# Antibody Fv design against a (2Fe-2S) ferredoxin domain-containing protein

The target is a (2Fe-2S) ferredoxin domain-containing protein from Eubacteriales.

Target sequence: MEISVCVGSSCFLRGAPQVLEALQREIASHRLEQKVILKGSFCLNSCTRGVTVVLDQQVFTGVLPEAVPELFLSHVLAKLALQ

Starting Fv, numbered sequentially along each chain: VH: EVQLVQSGAEVKKPGASVKVSCKASGYTITDHEMYWVRQAPGQGLEWIGEIDPEDGETNFNEKFKSRATLTVDTSTSTAYLELSSLRSEDTAVYYCARGKTLDYWGQGTLVTVSS VL: DIQMTQSPSSLSASVGDRVTITCKASQNINKYLAWFQQKPGKAPKGLIYSAWLLMSGVPSRFSGSGSGTDFTLTISSLQPEDFATYYCQQFSGDSLTFGQGTKVEIK

Predicted complex (target, then binder):
């Protein structure tokens, strides 16, 4: 599973480094380092709405660091369990 | 697709000025700061300054502050760097790049300053 | 002003070699560091952002590590297309500063 995080300058101002750190922490705490890969990408057109995160082809905008655990549970852990 | 397309190469004499353009497409120019970076032949990258296109605020590398002017024409989505009182040491490729993370770069503009 | 010091300034290596390039900041920049690759006549290309984050489309043989003042770019198995100049760039302070570059040459 690939997770992409926008690293454009607008997303950096809105907390992209903190979102990345939170995602790393979730991956490590669930021992998913070999199943989940983090990548950077440029925002397409909408960096002004906050941090954009792509989880297995699904786009989430306005992601805050504190929302990452729930997002990870509902869209990463749930999808891996369905395999 | 985000693109930054710069004006063509220039040859100038010492003491002249040069104005390099950078046309942005694929995004709204006022959403991101524009950065300017140069590279002298065989040398590394050097930051010149940046402009916030929304309010026109600029920040410069102190080395260039007295000679560099940054502007943006939002109606044409074009950023400009003007460098005055040119010297041979100003011979370089000049780049525009988007945002503090320099996520997209123009193709570069060679400015040659020769006596 | 935050000074960035790259090491080495140049290196010669063979295809398949492991290459390590270091970058040192004059003060703590947390993880606000990017690595760029530049080929002759081209604009720089971002490889790694936030010290460790591999950009989409960049081969997995590239990796980055470090925090604070000491940072490393590693190419695990050098390929012919990797012969280029590499720059680190900090974006923590009010100014941008680059390392002086590391030229990676064949042999």
């Amino acid at each position: 599973m690939e997770i992409s995080v926008c690293v454009g300058s607008s997303c950096f101002l809105r907390g992209a480094p903190q979102v990345l750190e939170a995602l790393q922490r979730e991956i490590a705490s669930h021992r998913l380092e070999q199943k989940v890969i983090l990548k950077g990408s440029f925002c397409l057109n909408s960096c002004t709405r906050g941090v954009t995160v792509v989880l297995d082809q699904q786009v989430f905008t306005g992601v805050l660091p504190e929302a990452v655990p729930e997002l990870f549970l509902s869209h990463v852990l749930a999808k891996l369990a369905l395999q | 697709e985000v693109q930054l397309v710069q004006s063509g190469a220039e040859v100038k004499k010492p003491g002249a000025s040069v104005k390099v353009s950078c046309k942005a497409s694929g995004y709204t120019i006022t959403d991101h700061e524009m950065y300017w970076v140069r590279q002298a032949p065989g040398q590394g990258l050097e930051w010149i300054g940046e402009i916030d296109p929304e309010d026109g605020e600029t920040n410069f590398n102190e080395k260039f502050k007295s000679r560099a002017t940054l502007t943006v024409d939002t109606s044409t989505s074009t950023a400009y760097l003007e460098l005055s009182s040119l010297r041979s040491e100003d011979t370089a490729v000049y780049y525009c790049a988007r945002g503090k993370t320099l996520d997209y770069w123009g193709q570069g503009t060679l400015v040659t300053v020769s006596s | 002003d935050i000074q960035m010091t790259q090491s080495p300034s140049s290196l010669s290596a063979s295809v398949g070699d492991r290459v390590t390039i270091t970058c040192k900041a004059s003060q703590n920049i947390n993880k606000y560091l990017a690595w760029f690759q530049q080929k002759p006549g081209k604009a720089p290309k971002g490889l790694i952002y936030s010290a460790w984050l591999l950009m989409s489309g960049v081969p997995s043989r590239f990796s980055g590590s470090g925090s604070g003042t000491d940072f490393t770019l590693t190419i695990s198995s050098l390929q012919p297309e990797d012969f280029a100049t590499y720059y680190c760039q900090q974006f923590s302070g009010d100014s941008l500063t680059f390392g002086q570059g590391t030229k990676v040459e064949i042999k």

All structures and outcomes described here are computed predictions, not experimental measurements.

## Step 1: heavy-chain D31T

Heavy-chain D31T, in CDR-H1, ranks about level with the starting design, which remains the baseline. The aspartate has no consistent contact with the target, and the threonine only grazes target S10 and N45. The position appears too peripheral for this exchange to matter.

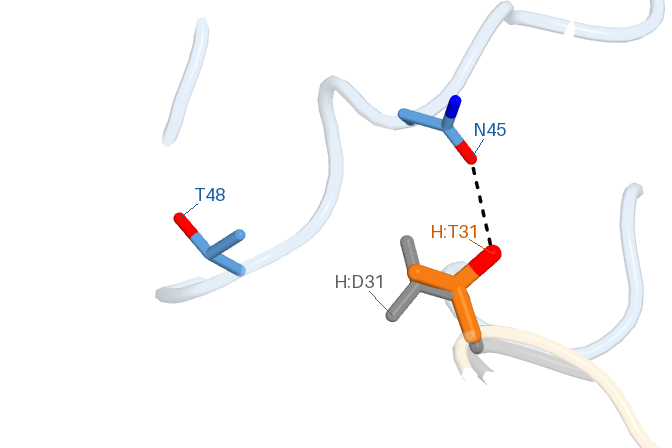
Heavy-chain D31T near target N45 and T48, with the old side chain in gray, the new one in orange and target residues in blue. Here and below, any dashes link polar atoms that lie close in one sampled model; the description keeps to bonds found in a majority of the models.

## Step 2: heavy-chain D103N

The calculation disfavors heavy-chain D103N, in CDR-H3, and the mutation is dropped. The aspartate rests against target F42, whereas the asparagine variant cannot be placed reliably on the target. Asparagine is similar in size but neutral, which suggests that the acidic group matters here.

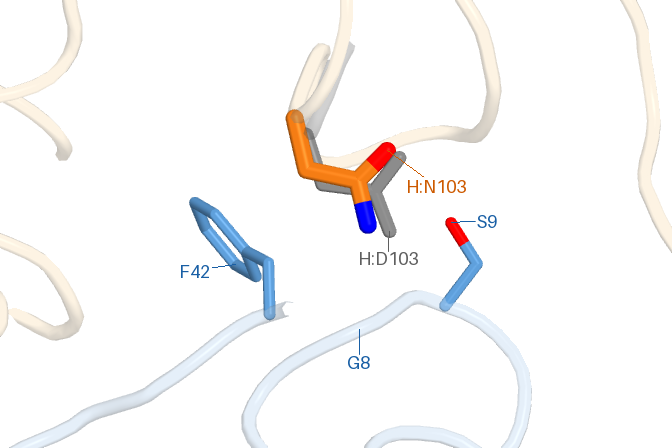
Heavy-chain D103N with target G8, S9 and F42.

## Step 3: heavy-chain Y27F

Heavy-chain Y27F, in CDR-H1, leaves the ranking essentially unchanged and is not adopted. The tyrosine brushes target N45, while phenylalanine, which lacks the hydroxyl, makes no lasting contact. That marginal interaction seems dispensable.

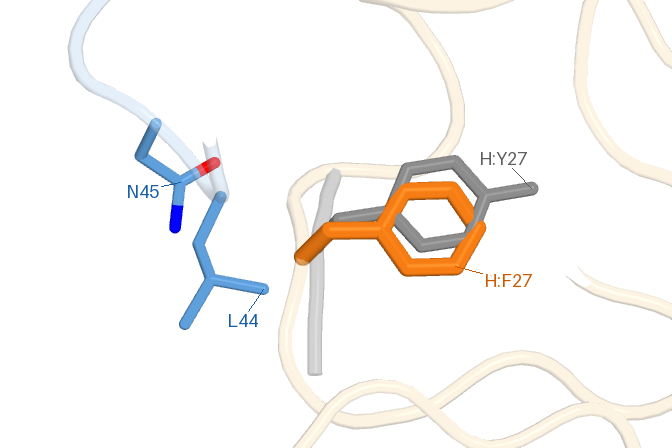
Heavy-chain Y27F beside target L44 and N45.

## Step 4: heavy-chain G99I and D103N

Together, heavy-chain G99I and D103N rank lower than the baseline, and neither is kept. In the baseline CDR-H3, G99 lightly touches target S9 and D103 lies against target F42. The double mutant has no dependable binding geometry. Isoleucine could crowd or stiffen the loop, but D103N is already disfavored alone, so the effect of G99I is unresolved.

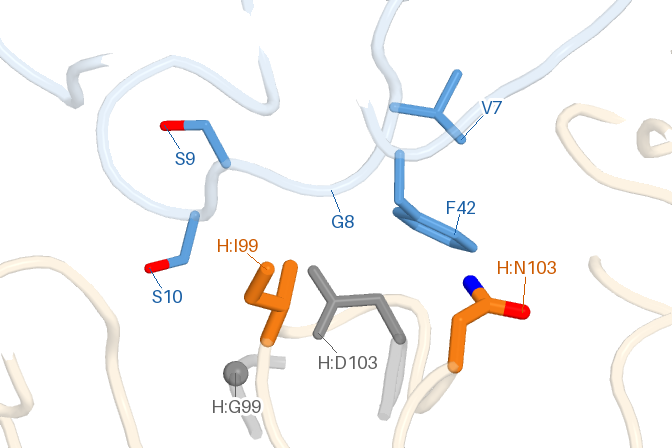
Heavy-chain G99I and D103N with target V7, G8, S9, S10 and F42.

## Step 5: heavy-chain T101I

Heavy-chain T101I, also in CDR-H3, is disfavored and set aside. The threonine hydrogen-bonds to the backbone of target V7 and sits against target F12, while the model is unsure how the isoleucine variant docks. Isoleucine keeps the branched shape but is larger and has no hydroxyl. The site probably suits a small side chain that is both polar and able to meet an aromatic ring.

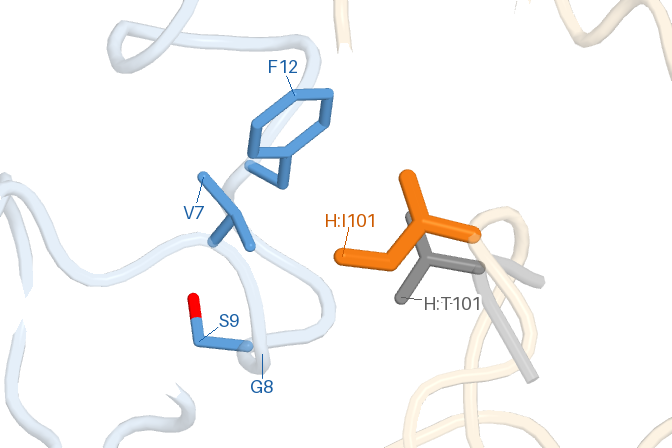
Heavy-chain T101I among target V7, G8, S9 and F12.

## Step 6: light-chain L53D

With light-chain L53D, in CDR-L2, the design ranks far lower, and the baseline stands. The leucine nestles between helical L20 and the strand residues L38, K39 and G40 of the target. No reliable complex emerges with aspartate. The likely cause is the loss of hydrophobic contact, compounded by the cost of stripping water from a carboxylate among leucines. The nearby target K39 does not appear to compensate.

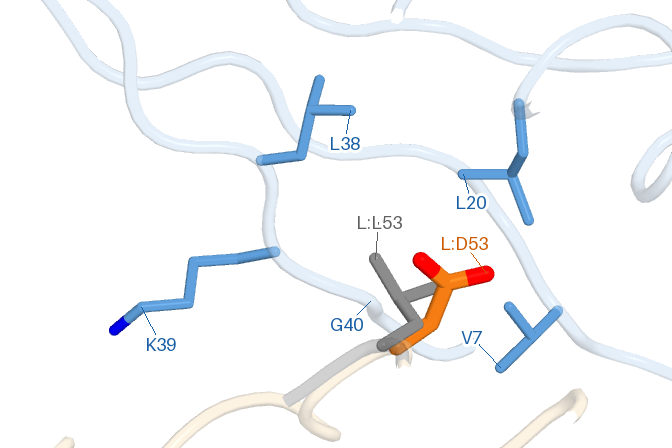
Light-chain L53D, laid onto the baseline pose, with target V7, L20, L38, K39 and G40.

## Step 7: light-chain L54Y

Light-chain L54Y, at the next CDR-L2 position, ranks lower and is discarded. The leucine lies along target K39, and its backbone hydrogen-bonds to the backbone of target G40. The tyrosine variant's placement is uncertain. A bulky ring may disturb this close approach of the two main chains, although no new contacts are available to confirm that.

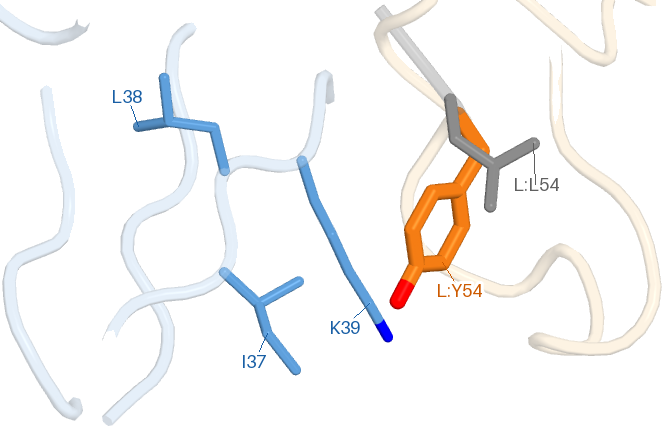
Light-chain L54Y next to target I37, L38 and K39.

## Step 8: heavy-chain D103Y and light-chain S56T

The combination of heavy-chain D103Y and light-chain S56T is disfavored, so the starting design remains the baseline. Heavy-chain D103 contacts target F42, and light-chain S56, in CDR-L2, hydrogen-bonds to the target G40 backbone through both its main chain and its side chain. The variant yields no trustworthy arrangement. Losing the acid would be consistent with the D103N result, but threonine's extra methyl could also hinder the hydrogen bonds, and the two effects cannot be separated.

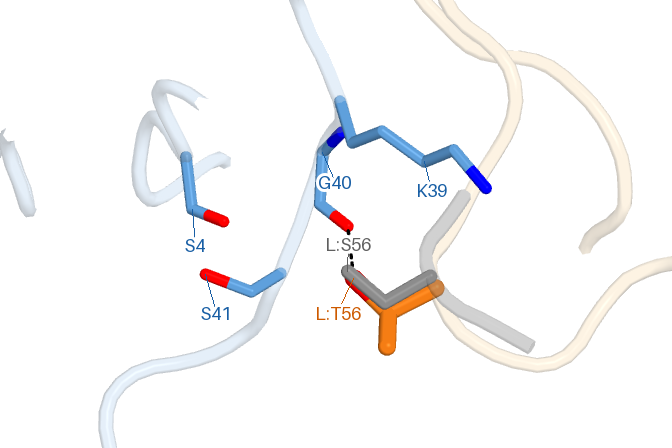
Light-chain S56T with target S4, K39, G40 and S41.

## Step 9: light-chain S50L

Light-chain S50L, in CDR-L2, ranks higher and becomes the baseline. The serine only skims target L20, whereas the leucine settles against target P17. A larger nonpolar side chain plausibly covers this hydrophobic helical surface better. The gain comes even though heavy-chain T101 loses its contact with target F12 and light-chain Y32 loses its contact with target P17.

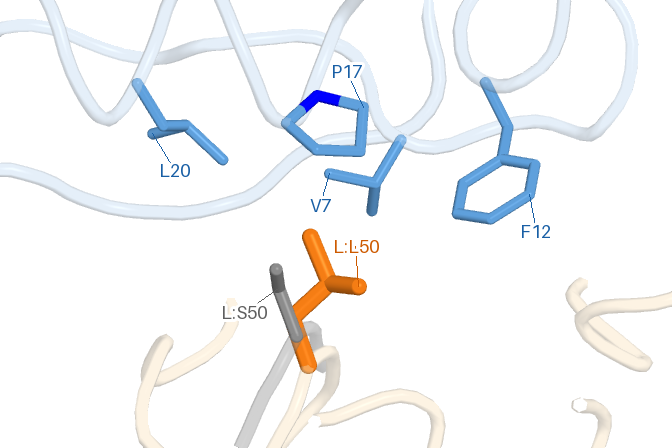
Light-chain S50L facing target V7, F12, P17 and L20.

## Step 10: heavy-chain D103E

The calculation favors heavy-chain D103E, which joins light-chain S50L in the baseline. Aspartate contacts only target F42. Glutamate keeps that contact, adds target G8, and hydrogen-bonds to both the backbone and the side chain of target S9. Its extra methylene apparently brings the carboxylate within reach of these donors, and a preference for an acid would also fit the lower rankings with asparagine and tyrosine.

Elsewhere, heavy-chain H32 gains a hydrogen bond to target S10, heavy-chain T101 gains one to the target S9 backbone, and light-chain Y32 returns to target P17.

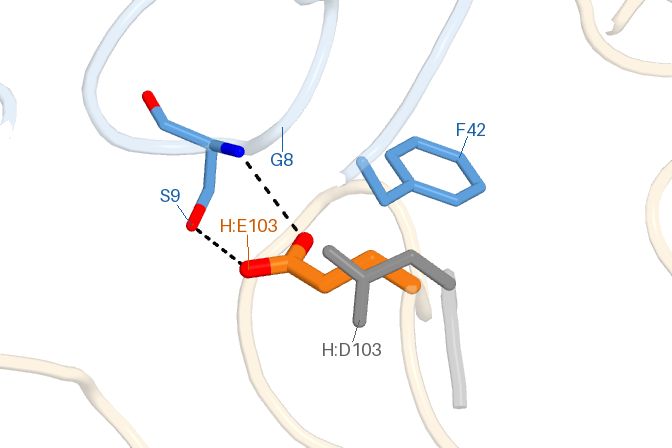
Heavy-chain D103E alongside target G8, S9 and F42.

## Step 11: light-chain K31Q

Light-chain K31Q, in CDR-L1, makes no appreciable difference to the ranking and is not carried forward. Neither lysine nor glutamine engages the target consistently, so the positive charge seems unimportant. The neighboring light-chain Y32 loses its contact with target P17 without evident cost.

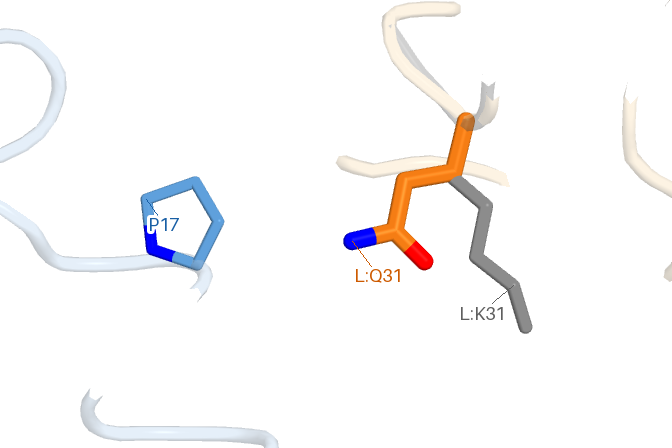
Light-chain K31Q near target P17.

## Step 12: heavy-chain I29F and light-chain L50S

Pairing heavy-chain I29F with the reversion light-chain L50S ranks lower, and the baseline is retained. Heavy-chain position 29, in CDR-H1, has no stable target contact with either side chain. Light-chain L50 contacts target F12 and P17 in the current baseline, while serine manages only a faint touch on target L20. Given step 9, the reversion is the likelier cause, though an indirect effect of I29F is not excluded.

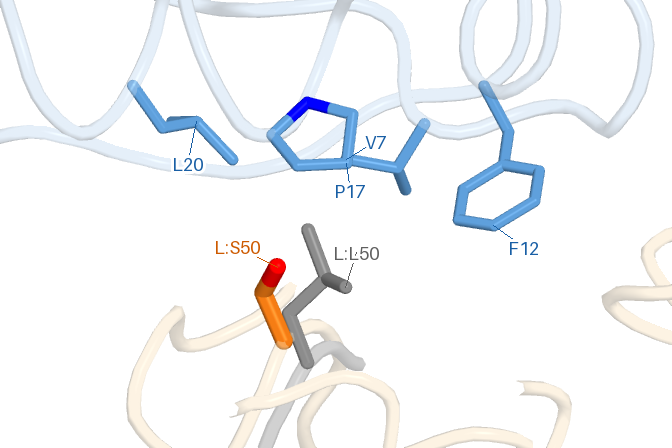
Light-chain L50S with target V7, F12, P17 and L20.

## Step 13: light-chain L54E

Light-chain L54E ranks on a par with the baseline, so leucine stays. Glutamate replaces leucine's nonpolar contact with target K39 by a salt bridge, and the main-chain hydrogen bond to target G40 persists. Light-chain Y32 again loses target P17. The ion pair may simply offset the lost contact and the cost of desolvation. Since tyrosine is disfavored, this position seems to accept nonaromatic side chains that preserve the backbone pairing.

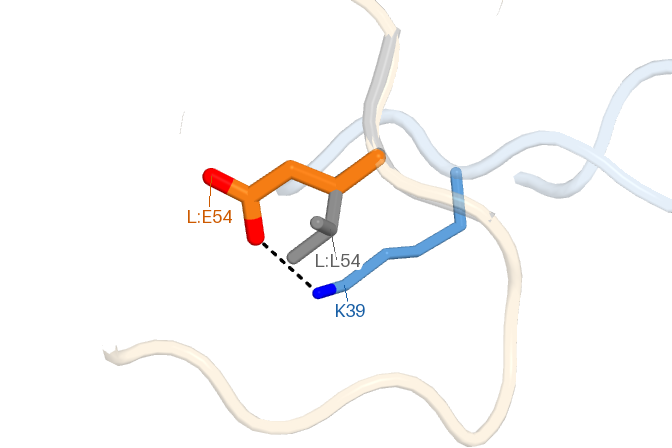
Light-chain L54E beside target K39.

## Step 14: light-chain N30G

The ranking hardly moves with light-chain N30G, in CDR-L1, and the mutation is left out. Neither residue holds a contact with the target. Heavy-chain T101 regains a hydrogen bond to the target V7 backbone and light-chain Y32 parts from target P17, with no clear net effect.

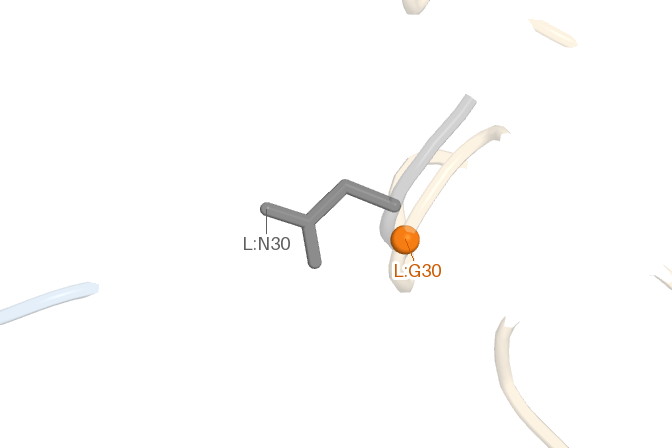
Light-chain N30G, with no target residue close enough to be drawn.

## Step 15: light-chain L50S and S95T

Light-chain L50S combined with S95T is disfavored, and the baseline is unchanged. Light-chain position 95, in CDR-L3, does not steadily engage the target as serine or threonine. At position 50, leucine's firm contact with target F12 and P17 gives way to glancing contacts with target F12, P17 and L20. S95T is not tested alone, but the result again suggests that serine is too small and polar for this patch.

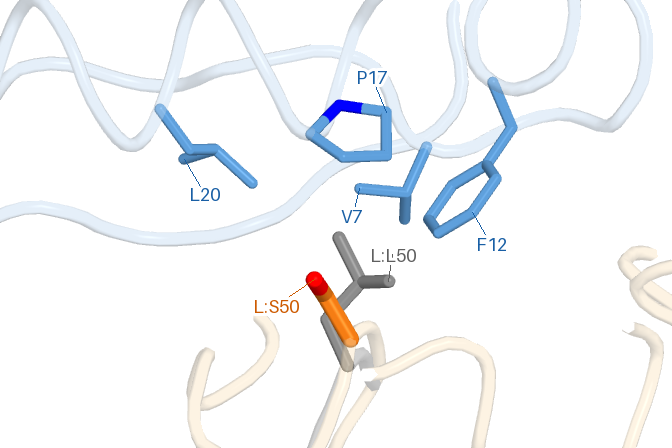
Light-chain L50S opposite target V7, F12, P17 and L20.

## Step 16: light-chain L50V and F91I

Light-chain L50V with F91I ranks higher, and both mutations enter the baseline. Valine keeps leucine's contacts with target F12 and P17 and adds target L20. In CDR-L3, isoleucine contacts target F12, as phenylalanine does before the change. Heavy-chain T101 gains a hydrogen bond to the target V7 backbone and close contact with target S9 and F12, while light-chain L54 no longer rests on target K39. The smaller branched side chains may let the Fv seat more snugly around target F12, but neither mutation can be credited alone.

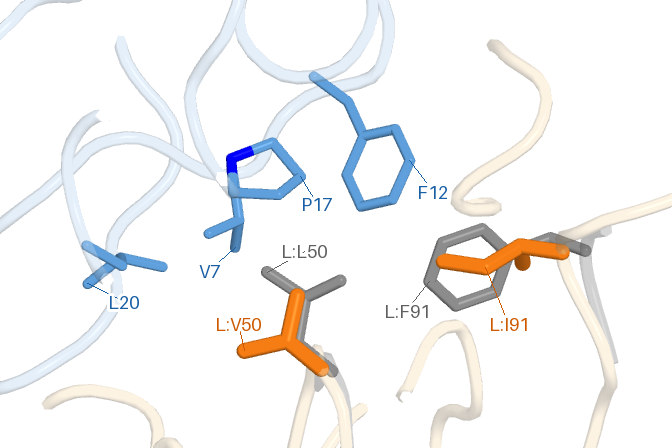
Light-chain L50V and F91I with target V7, F12, P17 and L20.

## Final design and target preferences

The best design overall carries heavy-chain D103E and light-chain S50V and F91I relative to the start. It ranks far higher than the starting design, and its predicted interface is moderately confident.

Final Fv: VH: EVQLVQSGAEVKKPGASVKVSCKASGYTITDHEMYWVRQAPGQGLEWIGEIDPEDGETNFNEKFKSRATLTVDTSTSTAYLELSSLRSEDTAVYYCARGKTLEYWGQGTLVTVSS VL: DIQMTQSPSSLSASVGDRVTITCKASQNINKYLAWFQQKPGKAPKGLIYVAWLLMSGVPSRFSGSGSGTDFTLTISSLQPEDFATYYCQQISGDSLTFGQGTKVEIK

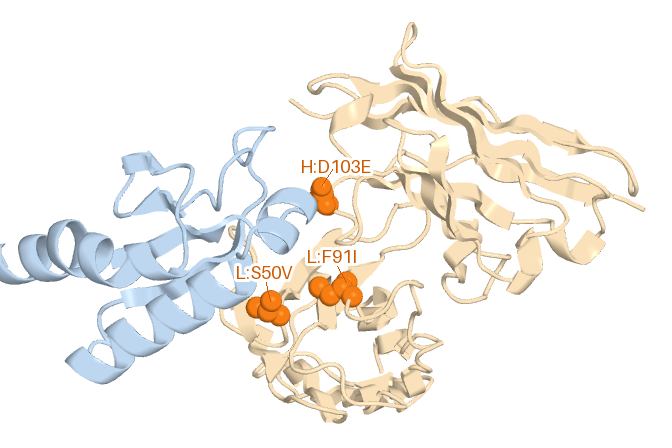
The final complex, with the target in pale blue, the binder in pale orange and side chains that differ from the start as orange spheres.

The predictions favor nonpolar coverage of target F12, P17, L20 and L38. This calls for leucine at light-chain 53 and an aliphatic side chain at light-chain 50, with valine there and isoleucine at light-chain 91 ranking highest as a pair. The backbones of light-chain L54 and S56 pair with target G40. Light-chain Y32, Y49, W52 and M55 and heavy-chain Y104 add aromatic and hydrophobic contacts, although none of them is varied.

Around target V7 to S10, the predictions favor hydrogen-bonding side chains. Threonine at heavy-chain 101 meets the target backbone, glutamate at heavy-chain 103 reaches target S9 while lying against target F42, and heavy-chain H32 bonds to target S10.

The substitutions to avoid, according to the calculation, are above all aspartate at light-chain 53, then serine at light-chain 50, tyrosine at light-chain 54, isoleucine at heavy-chain 101 and loss of the acid at heavy-chain 103. A salt bridge to target K39 and the single mutations tried at the edges of CDR-H1 and CDR-L1 bring no predicted advantage.